# Designing a nanobody against a RelE/ParE family toxin

The target was a RelE/ParE family toxin from a type II toxin-antitoxin system of an unclassified Novosphingobium. The binding site combined a strand near its N-terminus with a helical surface of charged and hydrophobic residues.

Target sequence: MPSFRITVAARYDLADIDDYSVERFGEEAAEAYARGLTEAFLFLTRYPLSGRLRPELPADTRCKTYRSHLIFYRFTDDTVFIQRILHHSQDAAAHLRP

Starting nanobody: QVQLQESGGGLVQAGGSLRLSCTVSGRTSSVRIMGWFRQAAGKGREFVAAMRVAAGSTYHTDSVKGRFTISKDSAKNTMYLQMNSLKPEDTAVYYCAHSRVAVILLFADEYDNWGQGTQVTVSS

Residues are numbered sequentially along each chain, without an antibody numbering scheme. The nanobody's CDR3 loop spanned the toxin's helices and its strand, Ser3 to Ile6, while CDR1 and CDR2 met the helices. All structures and outcomes were computed, and none was tested in the laboratory. Each candidate was made from, and compared with, the working design, the best one up to that point.

## Charged contacts on the strand and helices

The predicted result of D109Y was poorer binding. The nanobody's Asp109 had formed a salt bridge with toxin Arg5, which a neutral tyrosine cannot reproduce. The candidate had no reliable pose, so the lost charge pair was only a likely cause.

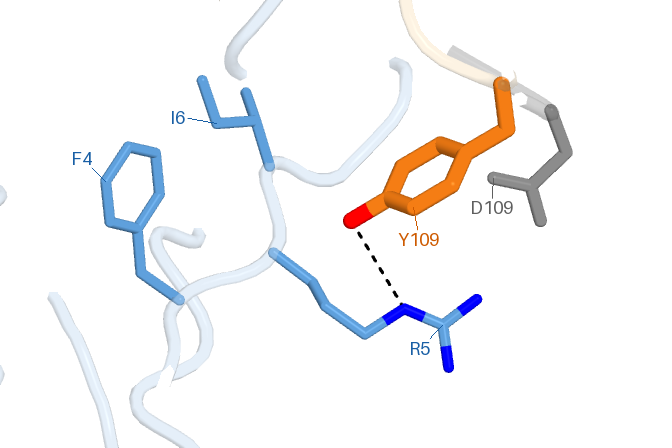
D109Y near toxin Phe4, Arg5 and Ile6, with the old side chain gray, the new one orange and target residues blue. Each close-up shows one of several predicted models, with close polar atoms joined by dashes; some don't hold up in repeat predictions, and the text doesn't count them.

R32N+D109S appeared highly detrimental to predicted binding. Arg32 in CDR1 had paired with toxin Asp18 and Glu27, and Asp109 with toxin Arg5. With both charges removed, the nanobody could not be placed with confidence, and neither mutation could be blamed alone.

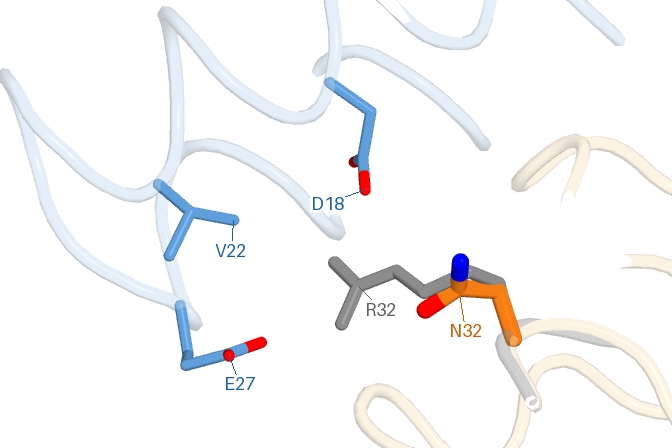
R32N laid onto the earlier design's pose, beside toxin Asp18, Val22 and Glu27.

Against the working design, E110Q lost on predicted affinity. Like Glu110, the glutamine hydrogen-bonded to the backbone of toxin Ile6. Nearby, nanobody Asp112 gained a salt bridge with toxin Arg11, while Ile104 and Leu106 lost their packing against toxin Thr38 and Phe4. A negative charge may have better suited a position near the toxin's Arg5 and Arg11.

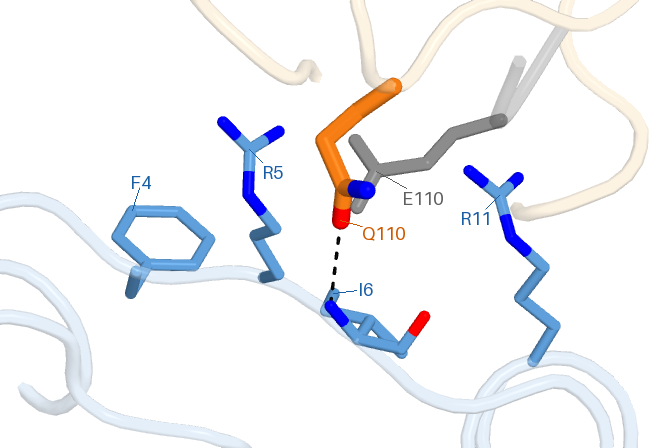
E110Q with toxin Phe4, Arg5, Ile6 and Arg11.

## The middle of CDR3

For G56D+L106A, the prediction was much poorer binding. Gly56 in CDR2 had grazed toxin Glu31, and Leu106 had rested against toxin Phe4. Repulsion between acids and lost hydrophobic contact were both plausible, but no trustworthy pose emerged to distinguish them.

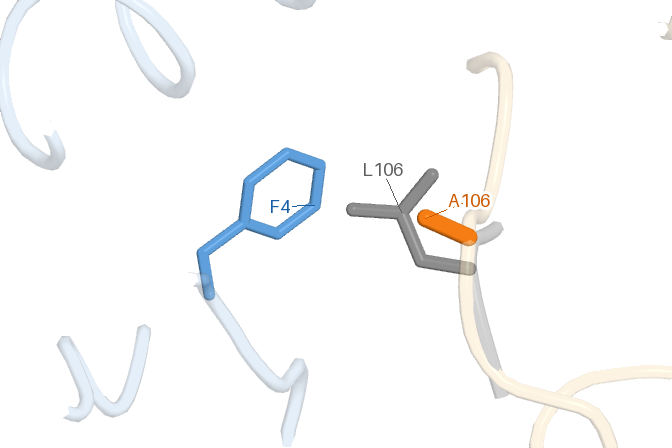
L106A beside toxin Phe4.

V101K appeared very harmful to modelled binding. Val101 had lain against toxin Arg11 and Leu14, so lysine probably brought a positive charge close to both a like charge and a nonpolar side chain. Its own placement remained uncertain.

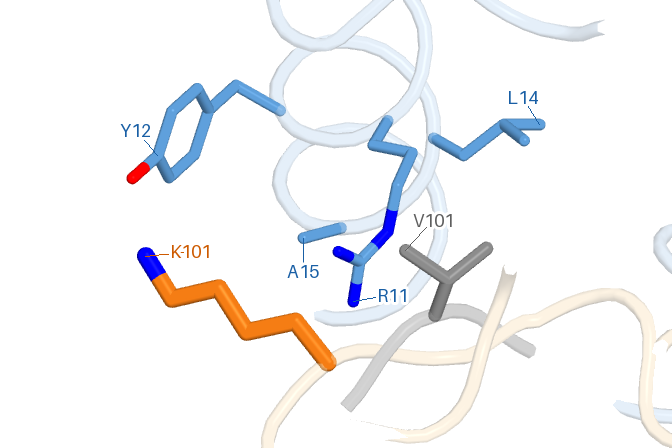
V101K with toxin Arg11, Tyr12, Leu14 and Ala15.

F107G fell behind the working design in predicted affinity. Phe107 had covered Ser3 and Arg5 of the toxin strand. Glycine presumably gave up that packing and loosened the loop, although the resulting pose was too uncertain to show it.

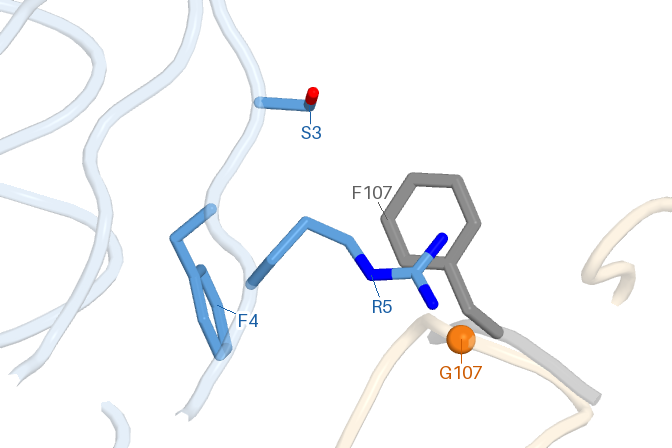
F107G beside toxin Ser3, Phe4 and Arg5.

The computed result of A102R+F107W was improved binding, and this candidate replaced the starting nanobody as the working design. Ala102 had only brushed the helices, whereas Arg102 formed salt bridges with toxin Asp18, Glu27 and Glu31 and lay along Ala30 and Ala34. Trp107 kept a ring against toxin Arg5 and added hydrogen bonds to Ser3 and the Phe4 backbone. Either mutation could have supplied the gain, which came despite nanobody Val101 slipping off toxin Arg11.

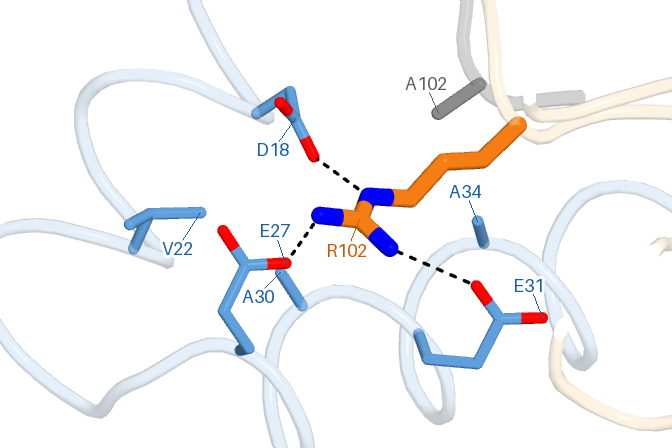
A102R among toxin Asp18, Glu27, Ala30, Glu31 and Ala34.

V101L appeared beneficial to predicted binding and was carried forward. Val101 by then had no consistent contact, while leucine reached toxin Arg11, Leu14 and Ala15. The longer side chain apparently closed a gap without introducing the charge that lysine had carried.

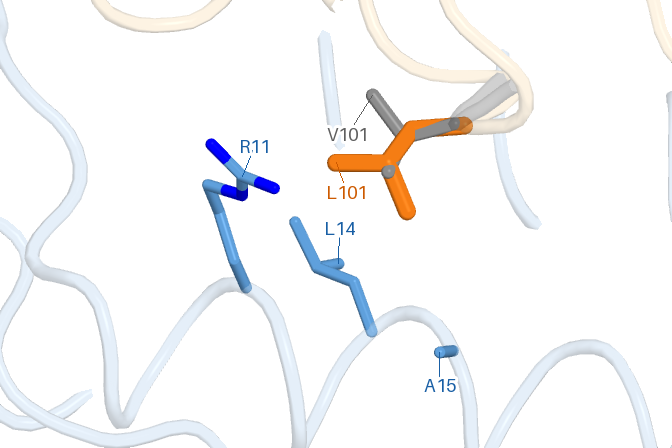
V101L with toxin Arg11, Leu14 and Ala15.

## CDR2 and the flanking contacts

S57F roughly tied with the working design on predicted affinity and was not kept. Ser57 had lacked a steady partner, and phenylalanine settled against toxin Arg35, Thr38 and Glu39. Other contacts came and went, including a loss between nanobody Leu101 and toxin Leu14, which may have offset the new packing.

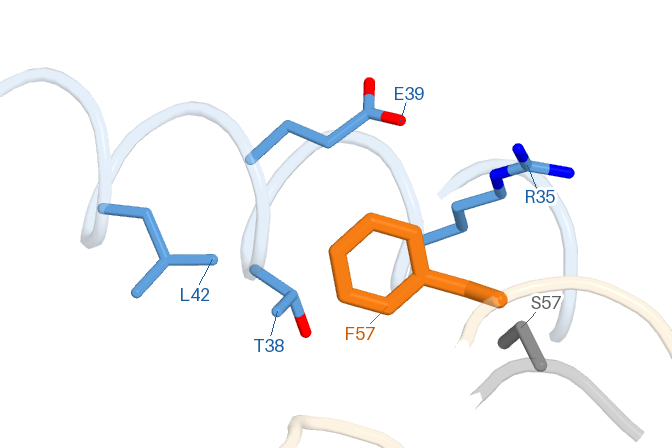
S57F near toxin Arg35, Thr38, Glu39 and Leu42.

For R32H+Y59L, the prediction was improved binding, and both mutations were retained. His32 gave up the remaining salt bridge to toxin Asp18 and merely skimmed Glu31, while Leu59 met toxin Leu42 as tyrosine had. Nanobody Arg102 traded its Asp18 salt bridge for a backbone hydrogen bond, and Val103 and Leu105 gained packing against toxin Thr38 and Ile6. Arg32 may have become redundant once Arg102 occupied the acidic patch, but the contacts did not clearly explain the gain.

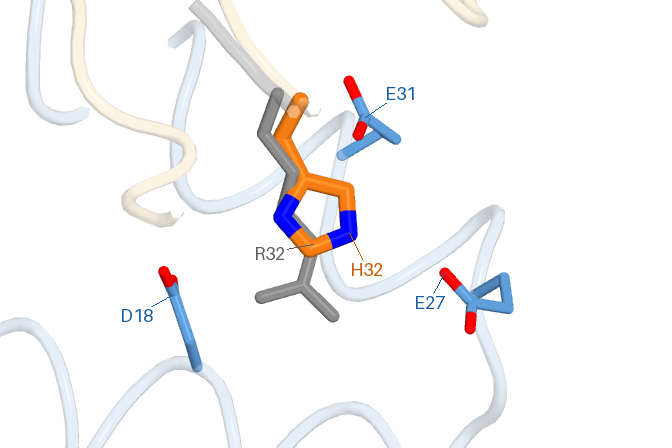
R32H near toxin Asp18, Glu27 and Glu31.

A55S+D112G appeared detrimental to computed binding. Nanobody position 55 made only glancing contact before and after, whereas glycine abolished the salt bridge from Asp112 to toxin Arg11. That loss seemed the likelier cause, though it was not tested alone.

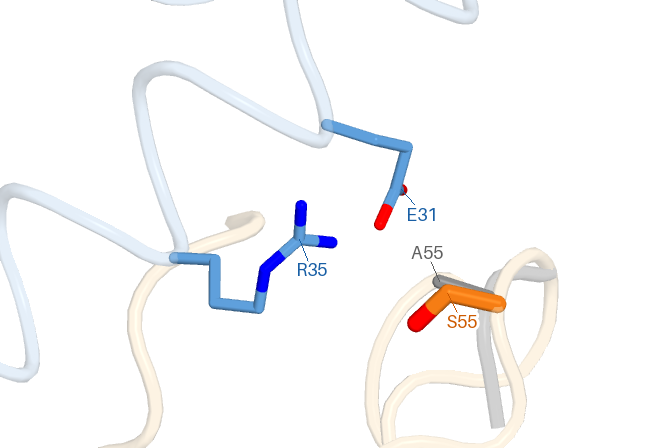
A55S near toxin Glu31 and Arg35.

Against the working design, R52Y+E110F lost heavily on predicted affinity. Arg52 had by then been hydrogen-bonded to toxin Thr38 and the Ala34 backbone, but tyrosine scarcely reached the target. Phe110 lay against toxin Phe4, Ile6 and Leu14, without glutamate's hydrogen bonds to Ile6 and Arg11. The added hydrophobic contact apparently could not repay the combined polar losses.

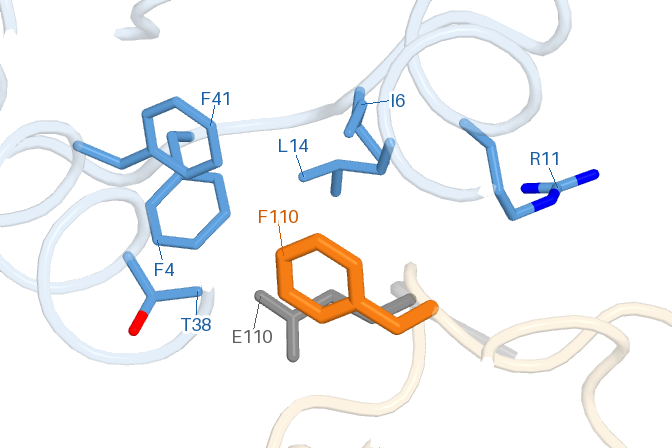
E110F with the old binder laid onto the new pose, near toxin Phe4, Ile6, Arg11 and Leu14.

## The hydrophobic face of the helices

The predicted result of L59S+L105I was much poorer binding. Ser59 no longer reached toxin Leu42, and Ile105 lost leucine's contact with toxin Ile6. Serine is short and polar, and isoleucine branches closer to the backbone than leucine, so both size and shape may have mattered.

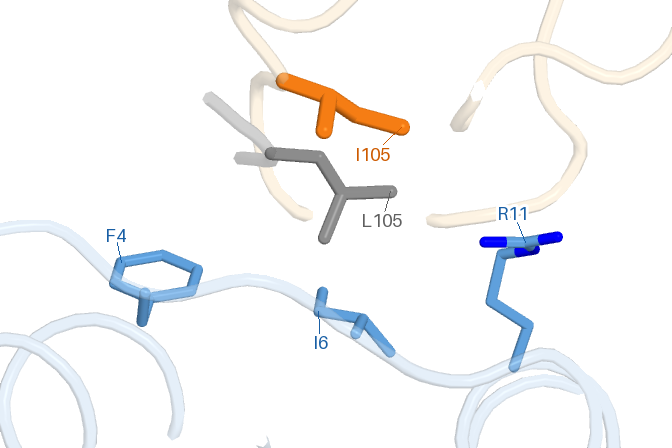
L105I near toxin Phe4, Ile6 and Arg11.

L101F+V103Q appeared strongly detrimental to modelled binding. Val103 had nestled among toxin Leu14, Ala34, Leu37, Thr38 and Phe41. Glutamine hydrogen-bonded to the Ala34 backbone but packed only against Leu14, a contact that Phe101 lost. A polar amide probably suited this largely nonpolar pocket badly, although the bulkier ring may have contributed.

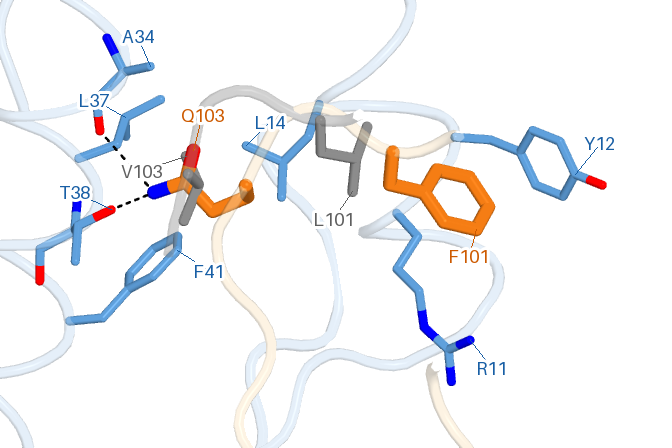
V103Q and L101F with toxin Arg11, Leu14, Ala34, Leu37, Thr38 and Phe41.

I104E+D109W fell far behind the working design in predicted affinity. Ile104 had used its backbone to hydrogen-bond to toxin Thr38, and glutamate still bonded to that residue. Trp109 leaned on toxin Arg5 but could not form the salt bridge. The result echoed D109Y, though the new charge at 104 may also have been costly.

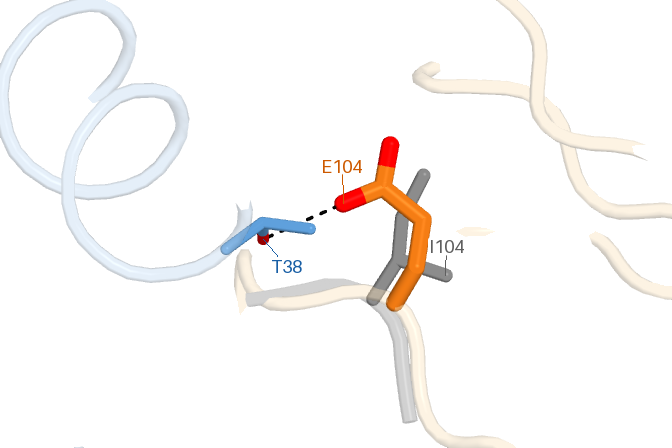
I104E beside toxin Thr38.

## The acidic patch and its rim

For R100K+R102Q, the prediction was poorer binding. Nanobody position 100 stayed marginal to the interface. Gln102 preserved the contacts with toxin Asp18 but lost the packing against Ala30 and the salt bridges to Glu27 and Glu31, suggesting that arginine's charge and reach had been useful.

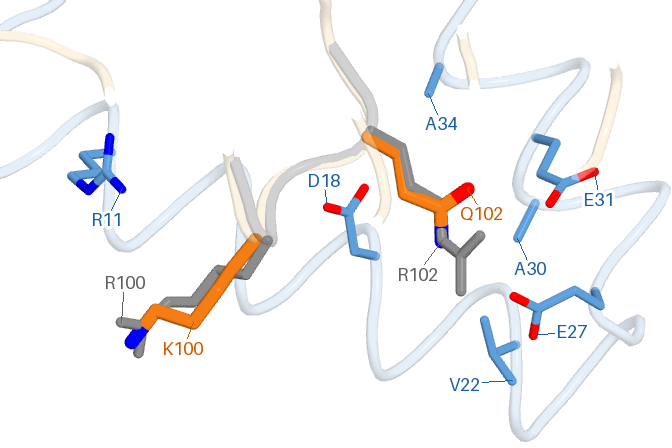
R102Q and R100K with toxin Arg11, Asp18, Glu27, Ala30 and Glu31.

S57P appeared inconsequential for predicted binding and was not adopted. Serine and proline both only grazed toxin Arg35. Together with S57F, this suggested a tolerant position.

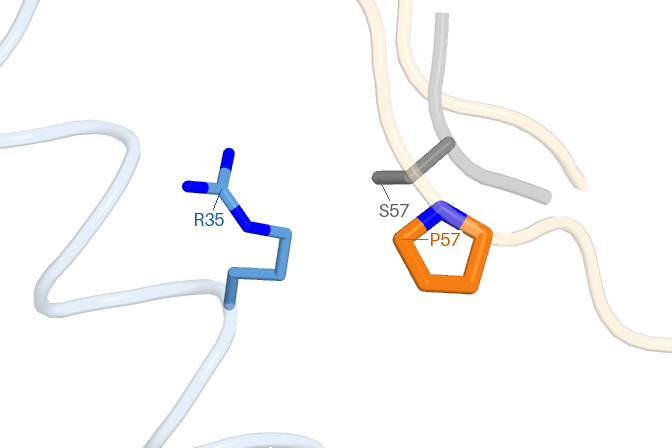
S57P beside toxin Arg35.

## The interface as a whole

The best design carried R32H+Y59L+V101L+A102R+F107W. It was predicted to bind far better than the starting nanobody, with a confidently modelled interface.

Final nanobody: QVQLQESGGGLVQAGGSLRLSCTVSGRTSSVHIMGWFRQAAGKGREFVAAMRVAAGSTLHTDSVKGRFTISKDSAKNTMYLQMNSLKPEDTAVYYCAHSRLRVILLWADEYDNWGQGTQVTVSS

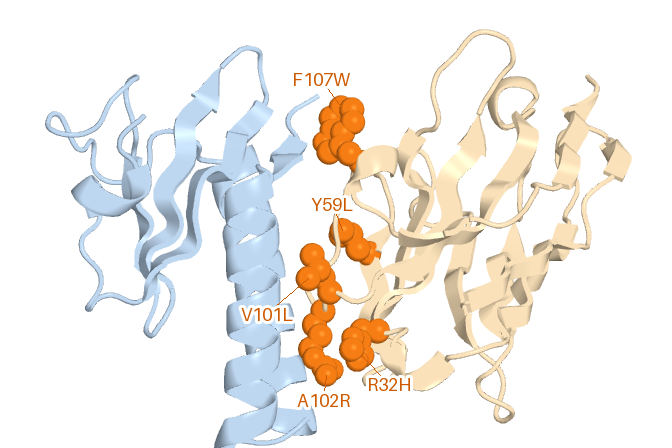
The final complex, with the toxin pale blue, the nanobody pale orange and side chains that differ from the start as orange spheres.

The predictions favored a binder whose CDR3 joined the toxin's helices to its strand. On the helices, they favored aliphatic side chains: Leu101 against toxin Leu14 and Ala15, Val103 in the pocket lined by Leu37 and Phe41, and, from CDR2, Leu59 against Leu42. Polar support came from the binder's Arg102 at toxin Glu27 and Glu31, and from its Arg52 and Ile104 backbone at toxin Thr38. Along the strand, the favored binder placed Leu105, Leu106 and a large aromatic residue at 107, followed by acids at 109, 110 and 112 near toxin Arg5 and Arg11.

The predictions argued against neutralizing those acids, putting lysine at 101 or stripping the ring from 107. Less directly, since the mutations came in pairs, they discouraged polar residues at 59 and 103 and the replacement of Arg52, Arg102, Leu105 or Leu106. Extra contact at position 57 brought no predicted benefit.